Client: What is the target?

Consultant: A RelE/ParE family toxin from a type II toxin-antitoxin system of Acetobacterium wieringae, possibly just one domain of the protein.

Client: These are the sequences, and I'd like to know where the two chains meet.

Target: MYKIEFYCDQNGKEPVLQYLEELACKNDKDSRIKLNKIRDYMKILKEHGTRAGEPYVKHIEGEIWELRPLRDRILFVGWDGNRFIWSYVKI

Starting minibinder, 87 residues: QNYFRFLIRSGKGEKQFERLEREIAKAKSFDEVLDVVERFARELGLSPGKAVAYFIMLLVQAPDADRPETQARAAWRAFQEVAREQQ

Structure prediction before any mutation:
């Protein structure tokens, strides 16, 4: 089982946390569906890593991978085979 | 400043945690678990949106994330994080 960590920038901001907070604060039907899917895909990443393959994850470049819950794209970096760092949300 | 900190200082946190765990155990989907977390945060004087966000991040990092006990602990920790930010 892989460890998931979240990127925190030099100002203390965490892009994934900010995105999750935006979804939770909107509290509409689409935002709630995204929260549930993000949780589901994170579980898949924890259990299988990048071997989960499409449609869950996609290799982008070098050590950069992308988690694809629905239309959201969350970039992450494979570090040492045991840990993923989530750093950016692309819509 | 918020009811959650009052609860902890008064020694009544365990009773509220047990209620949280029971309500989470009744949930039939993750969406219903999110509803419980929102309601509890609101009752405790905490931002529901922040509580849900911290809850998901903490739960993703926890082993056995499907167990009600694990979900309750993640939610309780999320309340602690939000309460600290709100002071």
């Amino acid at each position: 089982m892989y460890k998931i960590e979240f990127y925190c920038d030099q100002n203390g901001k965490e892009p994934v946390l900010q995105y999750l907070e935006e979804l939770a604060c909107k509290n509409d039907k689409d935002s709630r569906i995204k929260l549930n899917k993000i949780r589901d895909y994170m579980k898949i990443l924890k259990e299988h890593g990048t071997r989960a393959g499409e449609p869950y994850v996609k290799h982008i470049e070098g050590e950069i991978w992308e988690l694809r819950p629905l239309r959201d794209r969350i970039l992450f970096v494979g570090w040492d085979g045991n840990r993923f760092i989530w750093s950016y949300v692309k819509i | 400043q918020n009811y959650f900190r009052f609860l902890i200082r008064s020694g009544k946190g365990e009773k509220q945690f047990e209620r949280l765990e029971r309500e989470i155990a009744k949930a039939k989907s993750f969406d219903e678990v999110l509803d419980v977390v929102e309601r509890f945060a609101r009752e405790l004087g905490l931002s529901p949106g922040k509580a849900v966000a911290y809850f998901i991040m903490l739960l993703v990092q926890a082993p056995d994330a499907d167990r009600p006990e694990t979900q309750a602990r993640a939610a309780w920790r999320a309340f602690q994080e939000v309460a600290r930010e709100q002071q």

Consultant: The target's site has a hydrophobic stretch, including I4 and F6 on a strand and L17, L20, L35 and M42 on helices. Around it lie acidic E14 and E21 and basic R32, R39, K43 and K46. The binder meets it with its third and fourth helices and the loop that follows. Every structure and binding outcome here is computed, not measured.

Client: With that design as the baseline, does L34E make the predicted association less stable?

Consultant: Yes, far less stable in the model. The binder's L34, on the third helix, rests against the target's R32 and L35. The variant has no reliable pose, but glutamate plausibly loses a nonpolar fit that a nearby arginine cannot make up for.

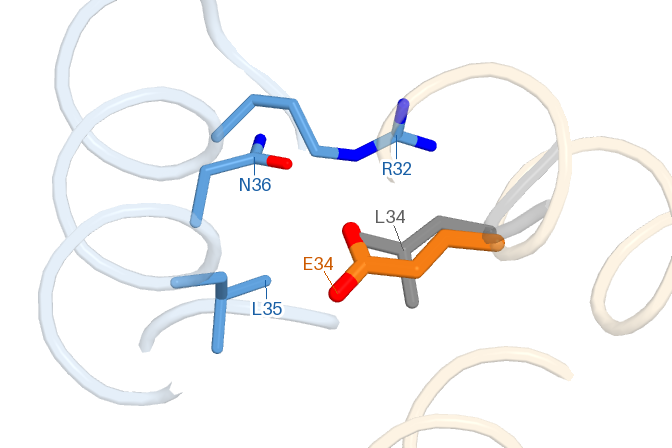
L34E overlaid on the baseline pose near target R32, L35 and N36, with the old side chain gray, the new one orange and the target's residues blue. Dashes in these pictures mark polar contacts in a single prediction; the text goes by what most predictions agree on, which may be fewer bonds.

Client: Is the V52M, A53W, M57H variant a predicted upgrade or downgrade?

Consultant: A large downgrade. On the binder's fourth helix, V52 touches the target's A24, A53 its L20 and E21, and M57 its F6, L17 and L20. Tryptophan may crowd alanine's small space, but the new pose is uncertain and no single change can be blamed.

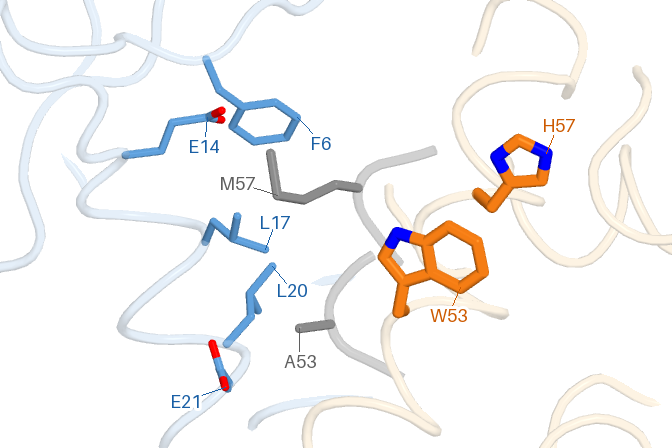
A53W and M57H overlaid on the baseline pose near target F6, L17, L20 and E21.

Client: Does E38F with Q61L improve predicted binding?

Consultant: No, it comes out worse. The binder's E38 forms a salt bridge with the target's R32, while Q61 hydrogen-bonds to the backbone of target I4 and touches F6. Neither nonpolar replacement can supply those polar bonds, which may explain the loss, though the variant's placement is unclear.

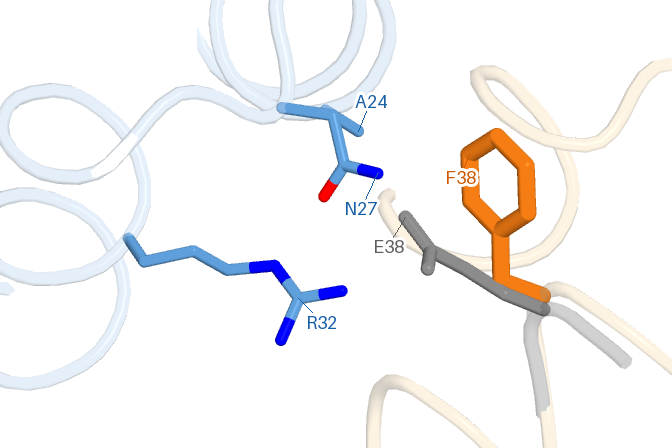
E38F beside target A24, N27 and R32.

Client: Consider K26E. Does it raise, lower or preserve predicted binding?

Consultant: Lowers it. This position on the binder's second helix has no lasting target contact with either side chain. A hydrogen bond from binder D31 to target N36 disappears, but the contacts don't show why.

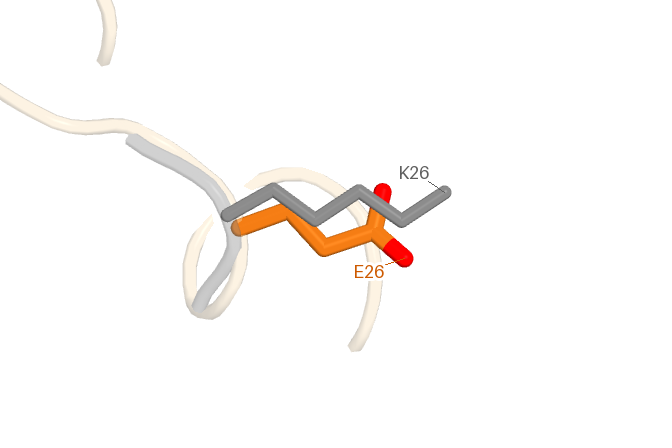
K26E, with no target residue close enough to draw.

Client: Is the A53S, I56L, L59A variant expected to hold the target more tightly?

Consultant: Seemingly not; its predicted grip loosens sharply. The binder's A53 meets the target's L20 and E21, I56 meets L35, and L59 only grazes R39 and K46. These modest changes may together spoil the fourth helix's fit, but there is no dependable pose to check.

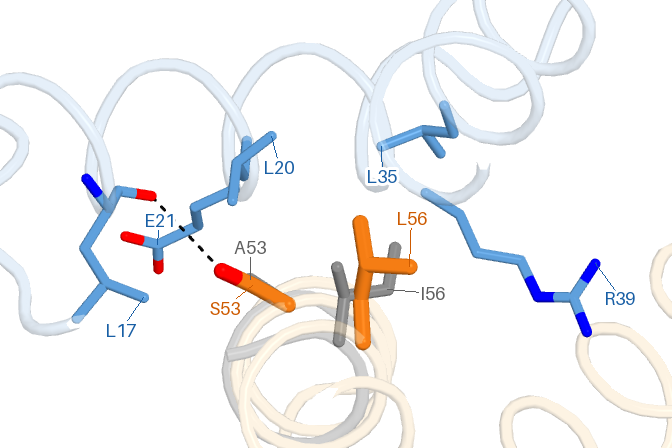
A53S and I56L among target L17, L20, E21, L35 and R39.

Client: Do L34M, A62M and Q71N compromise predicted binding relative to the baseline?

Consultant: Yes, severely. Besides replacing the binder's L34 again, they alter loop residue A62, whose backbone bonds to the target's K46, and fifth-helix Q71, which brushes target R39. The model cannot place this variant with confidence, and the cause stays open.

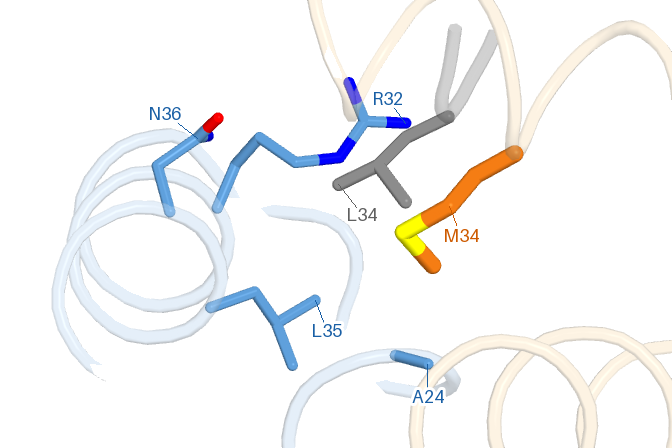
L34M overlaid on the baseline pose near target R32, L35 and N36.

Client: Does F30L with P63A make the modelled association less stable?

Consultant: Yes, much less. The binder's F30, on the third helix, lies against the target's R39, while loop residue P63 has no regular contact. Losing an aromatic face or a stiff proline could each matter, and no trustworthy pose emerges.

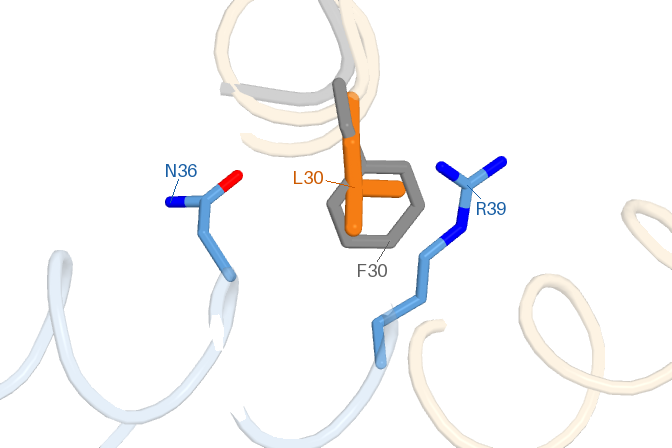
F30L overlaid on the baseline pose near target N36 and R39.

Client: Is F30R, D31E, M57F an upgrade or a downgrade for predicted binding?

Consultant: A steep downgrade, with the pose unresolved. The binder's D31 normally bonds to the target's R32 and N36, and longer glutamate may misalign that network. Arginine at 30 could also repel target R39, and a rigid ring at 57 could sit badly by target F6 and L17.

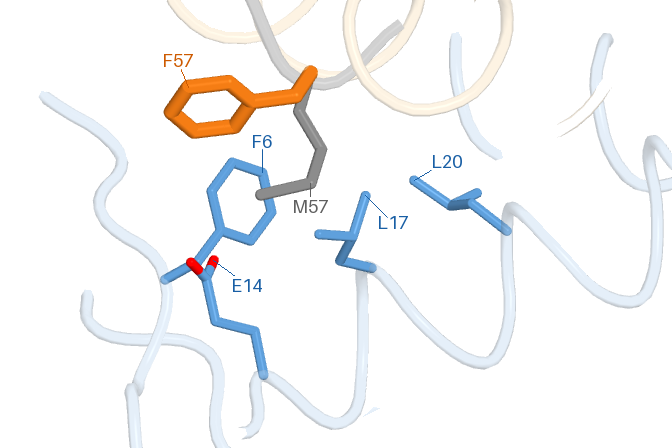
M57F overlaid on the baseline pose near target F6, E14, L17 and L20.

Client: Does F30H with V60T improve binding in the model?

Consultant: No, it is predicted to be far worse. The binder's F30 gives way to a smaller, polar ring. V60, late in the fourth helix, touches the target's I4 and M42 and bonds through its backbone to K46. With both changed and no settled pose, their effects can't be separated.

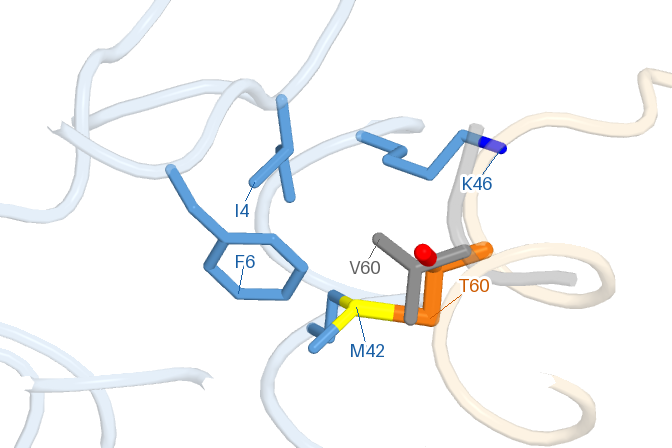
V60T beside target I4, F6, M42 and K46.

Client: Does V60D alone raise, lower or preserve predicted binding?

Consultant: Roughly preserves it. Aspartate keeps valine's contacts and adds a salt bridge to the target's K46, while the binder's A62 loses its backbone bond to that lysine. Gain and loss may cancel. The baseline stays, and polarity at 60 appears tolerable.

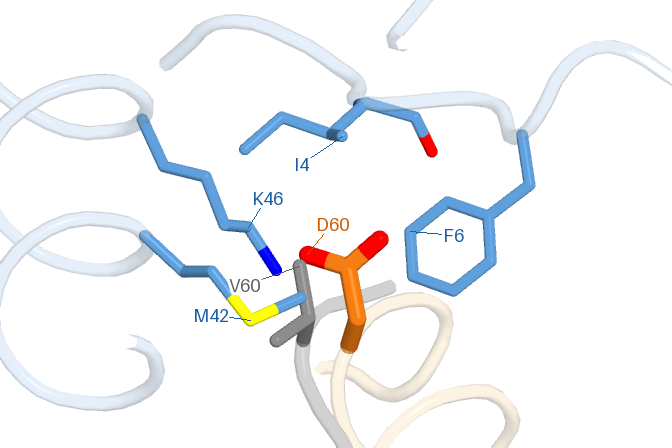
V60D beside target I4, F6, M42 and K46.

Client: Should I56E give a tighter modelled hold?

Consultant: Seemingly not; the predicted hold is far looser. The binder's I56 leans on the target's L35, with L20 nearby. No firm pose results, but burying a charge among leucines is probably costly.

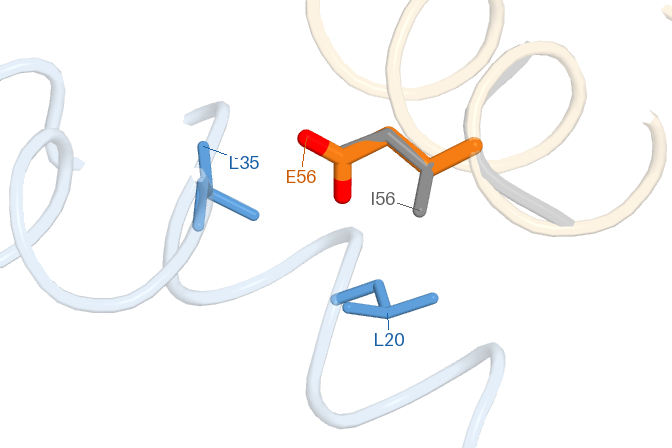
I56E overlaid on the baseline pose near target L20 and L35.

Client: Does F30M compromise predicted binding?

Consultant: Yes, heavily, and the pose becomes doubtful. This isolates the binder's F30, and hydrophobicity alone appears insufficient. I infer that the target's R39 suits a flat phenyl ring, which fits the earlier losses involving this position.

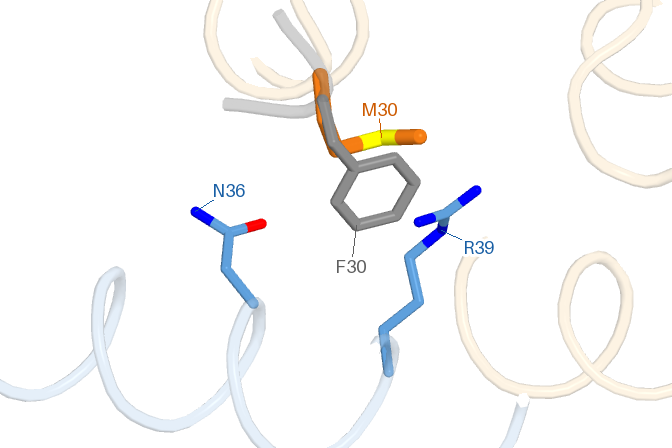
F30M beside target N36 and R39.

Client: Do L34K, V60R and A65G destabilize the predicted association?

Consultant: Yes, greatly. The binder's L34 and V60 become positive near the target's R32 and K46 respectively, while A65, which skims target R39, becomes a flexible glycine. Repulsion is plausible, though the variant lacks a credible pose.

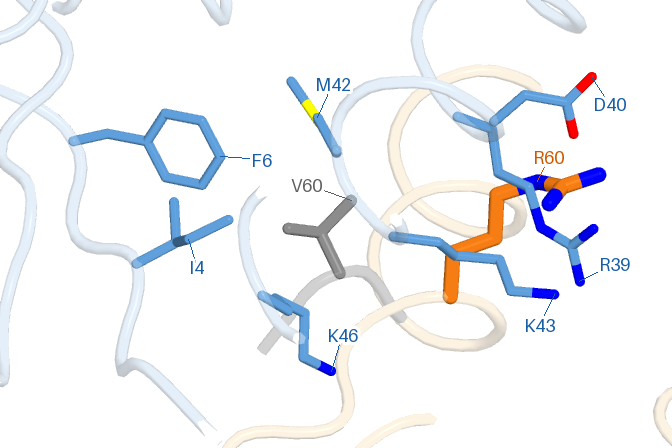
V60R overlaid on the baseline pose near target I4, F6, R39, M42, K43 and K46.

Client: Is F30W with K50D a predicted upgrade or downgrade?

Consultant: A major downgrade, again without a clear pose. Tryptophan may be too bulky for the binder's F30 position by target R39. The binder's K50 lies against target E21, so aspartate there would bring like charges together. Either could contribute.

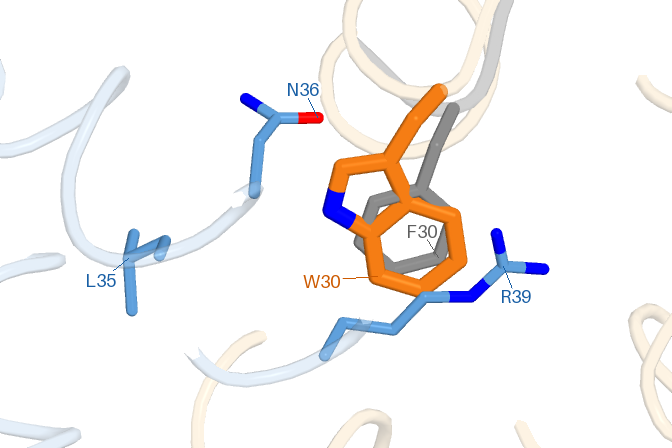
F30W overlaid on the baseline pose near target L35, N36 and R39.

Client: Does D35Q improve predicted binding?

Consultant: No, it makes it far worse. The binder's D35 joins D31 and E38 in salt bridges to the target's R32. The new arrangement is uncertain, but neutral glutamine cannot form that bridge, suggesting the acidic cluster matters.

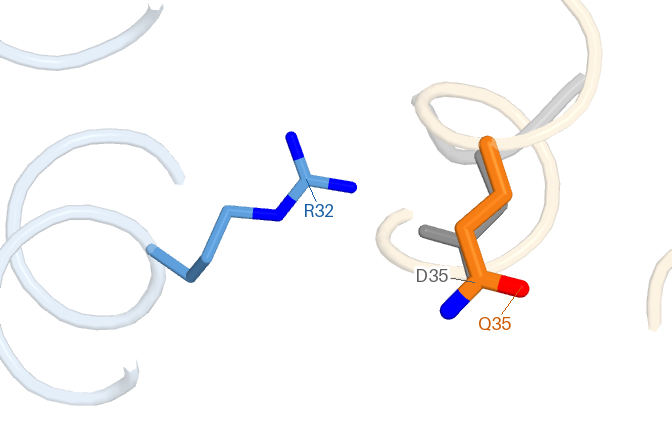
D35Q beside target R32.

Client: Consider Y54R with L59I. Does predicted binding rise, fall or hold?

Consultant: It rises a great deal, and this design becomes the baseline. The binder's R54 touches the target's L17 as tyrosine did, and I59 has no persistent contact. Binder D31 adds contact with target N36, and V60 trades target I4 for F6 and R39. That suggests a slight reseating, but the contacts explain neither the size of the gain nor which change supplies it.

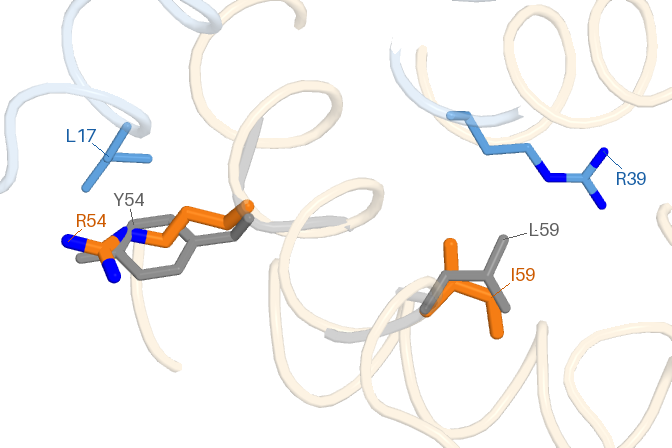
Y54R and L59I with target L17 and R39.

Client: Is the I56F, V60A, A62E variant predicted to grip more tightly?

Consultant: Seemingly yes, so all three changes join the baseline. The binder's I56 reaches the target's L20 and L35; phenylalanine extends to I38, R39 and M42 as well. A60 gains a backbone-to-backbone bond with target I4, perhaps because a smaller residue allows a closer approach. E62 keeps the backbone bond to target K46, and I59 adds one. Some contacts go, including binder Q61's bond to target I4, and the credit belongs to the set.

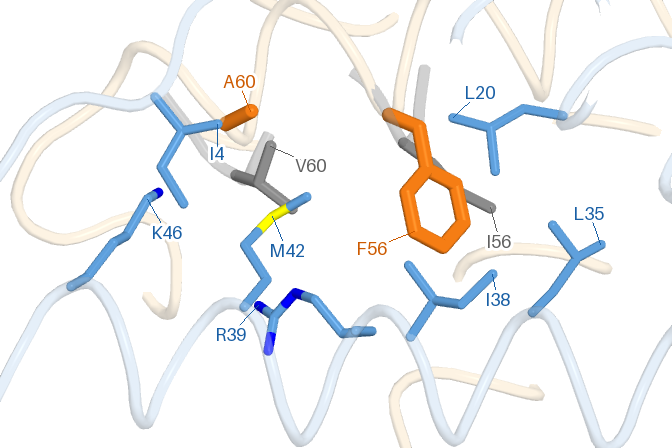
V60A and I56F among target I4, L20, L35, I38, R39, M42 and K46.

Client: Does F56V compromise predicted binding against this baseline?

Consultant: Yes, it comes out weaker, so F56 stays. Of the ring's target partners, valine keeps only L20. The new backbone bonds from binder I59 and A60 also vanish. Filling this hollow probably helps seat the whole helix.

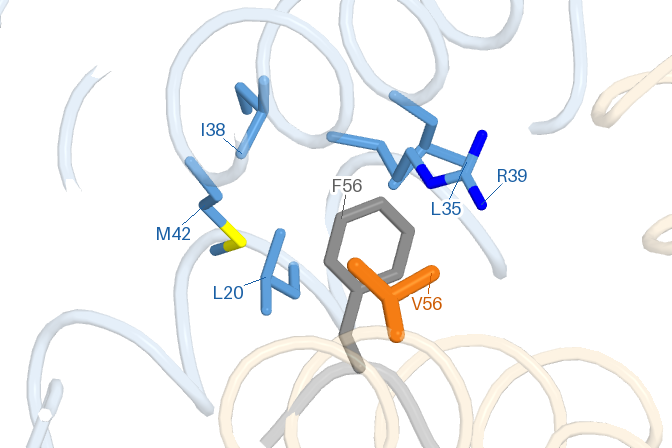
F56V among target L20, L35, I38, R39 and M42.

Client: Does M57R make the predicted association less stable?

Consultant: No, it becomes more stable in the model, and the change is kept. Like methionine, the binder's R57 touches the target's F6 and L17, but it adds a salt bridge to E14. Binder R54 now bridges to target E21, and K50 regains contact there, though F56 loses target M42. Arginine likely suits this edge because its long stem covers nonpolar surface while its tip reaches an acid.

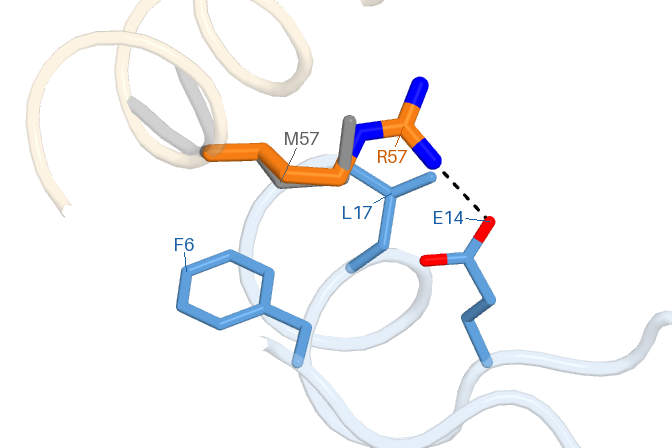
M57R beside target F6, E14 and L17.

Client: Which design is best overall?

Consultant: That last one, carrying Y54R, I56F, M57R, L59I, V60A and A62E. Its modelled interface is confident, and its predicted binding far exceeds the starting design's.

Final binder: QNYFRFLIRSGKGEKQFERLEREIAKAKSFDEVLDVVERFARELGLSPGKAVARFFRLIAQEPDADRPETQARAAWRAFQEVAREQQ

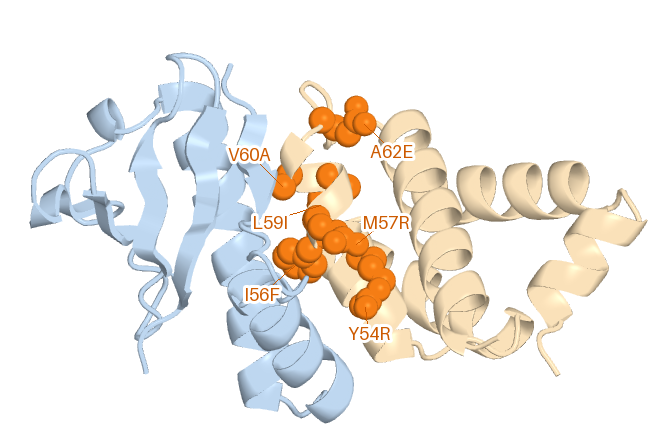
The final complex, with the target pale blue, the binder pale orange and the side chains that differ from the start as orange spheres.

Client: So what does this target want from a binder?

Consultant: On the binder's third helix, the predictions favor phenylalanine at 30 against the target's R39, leucine at 34, and acids at 31, 35 and 38 around the target's R32. On the fourth, they favor a large hydrophobe at 56 by the target's L20 and L35, and arginines at 54 and 57 that cover its L17 and reach its E21 and E14. The best design also has small residues at 53 and 60, backbone bonds to the target's I4 and K46, and D66 pairing with its R39 and K43, though those features are less directly tested.

The predictions argue against replacing the binder's F30, neutralizing D35, putting an acid at 34 or 56, or shrinking F56. Placing like charges opposite each other also looks risky, although that evidence comes from combined changes.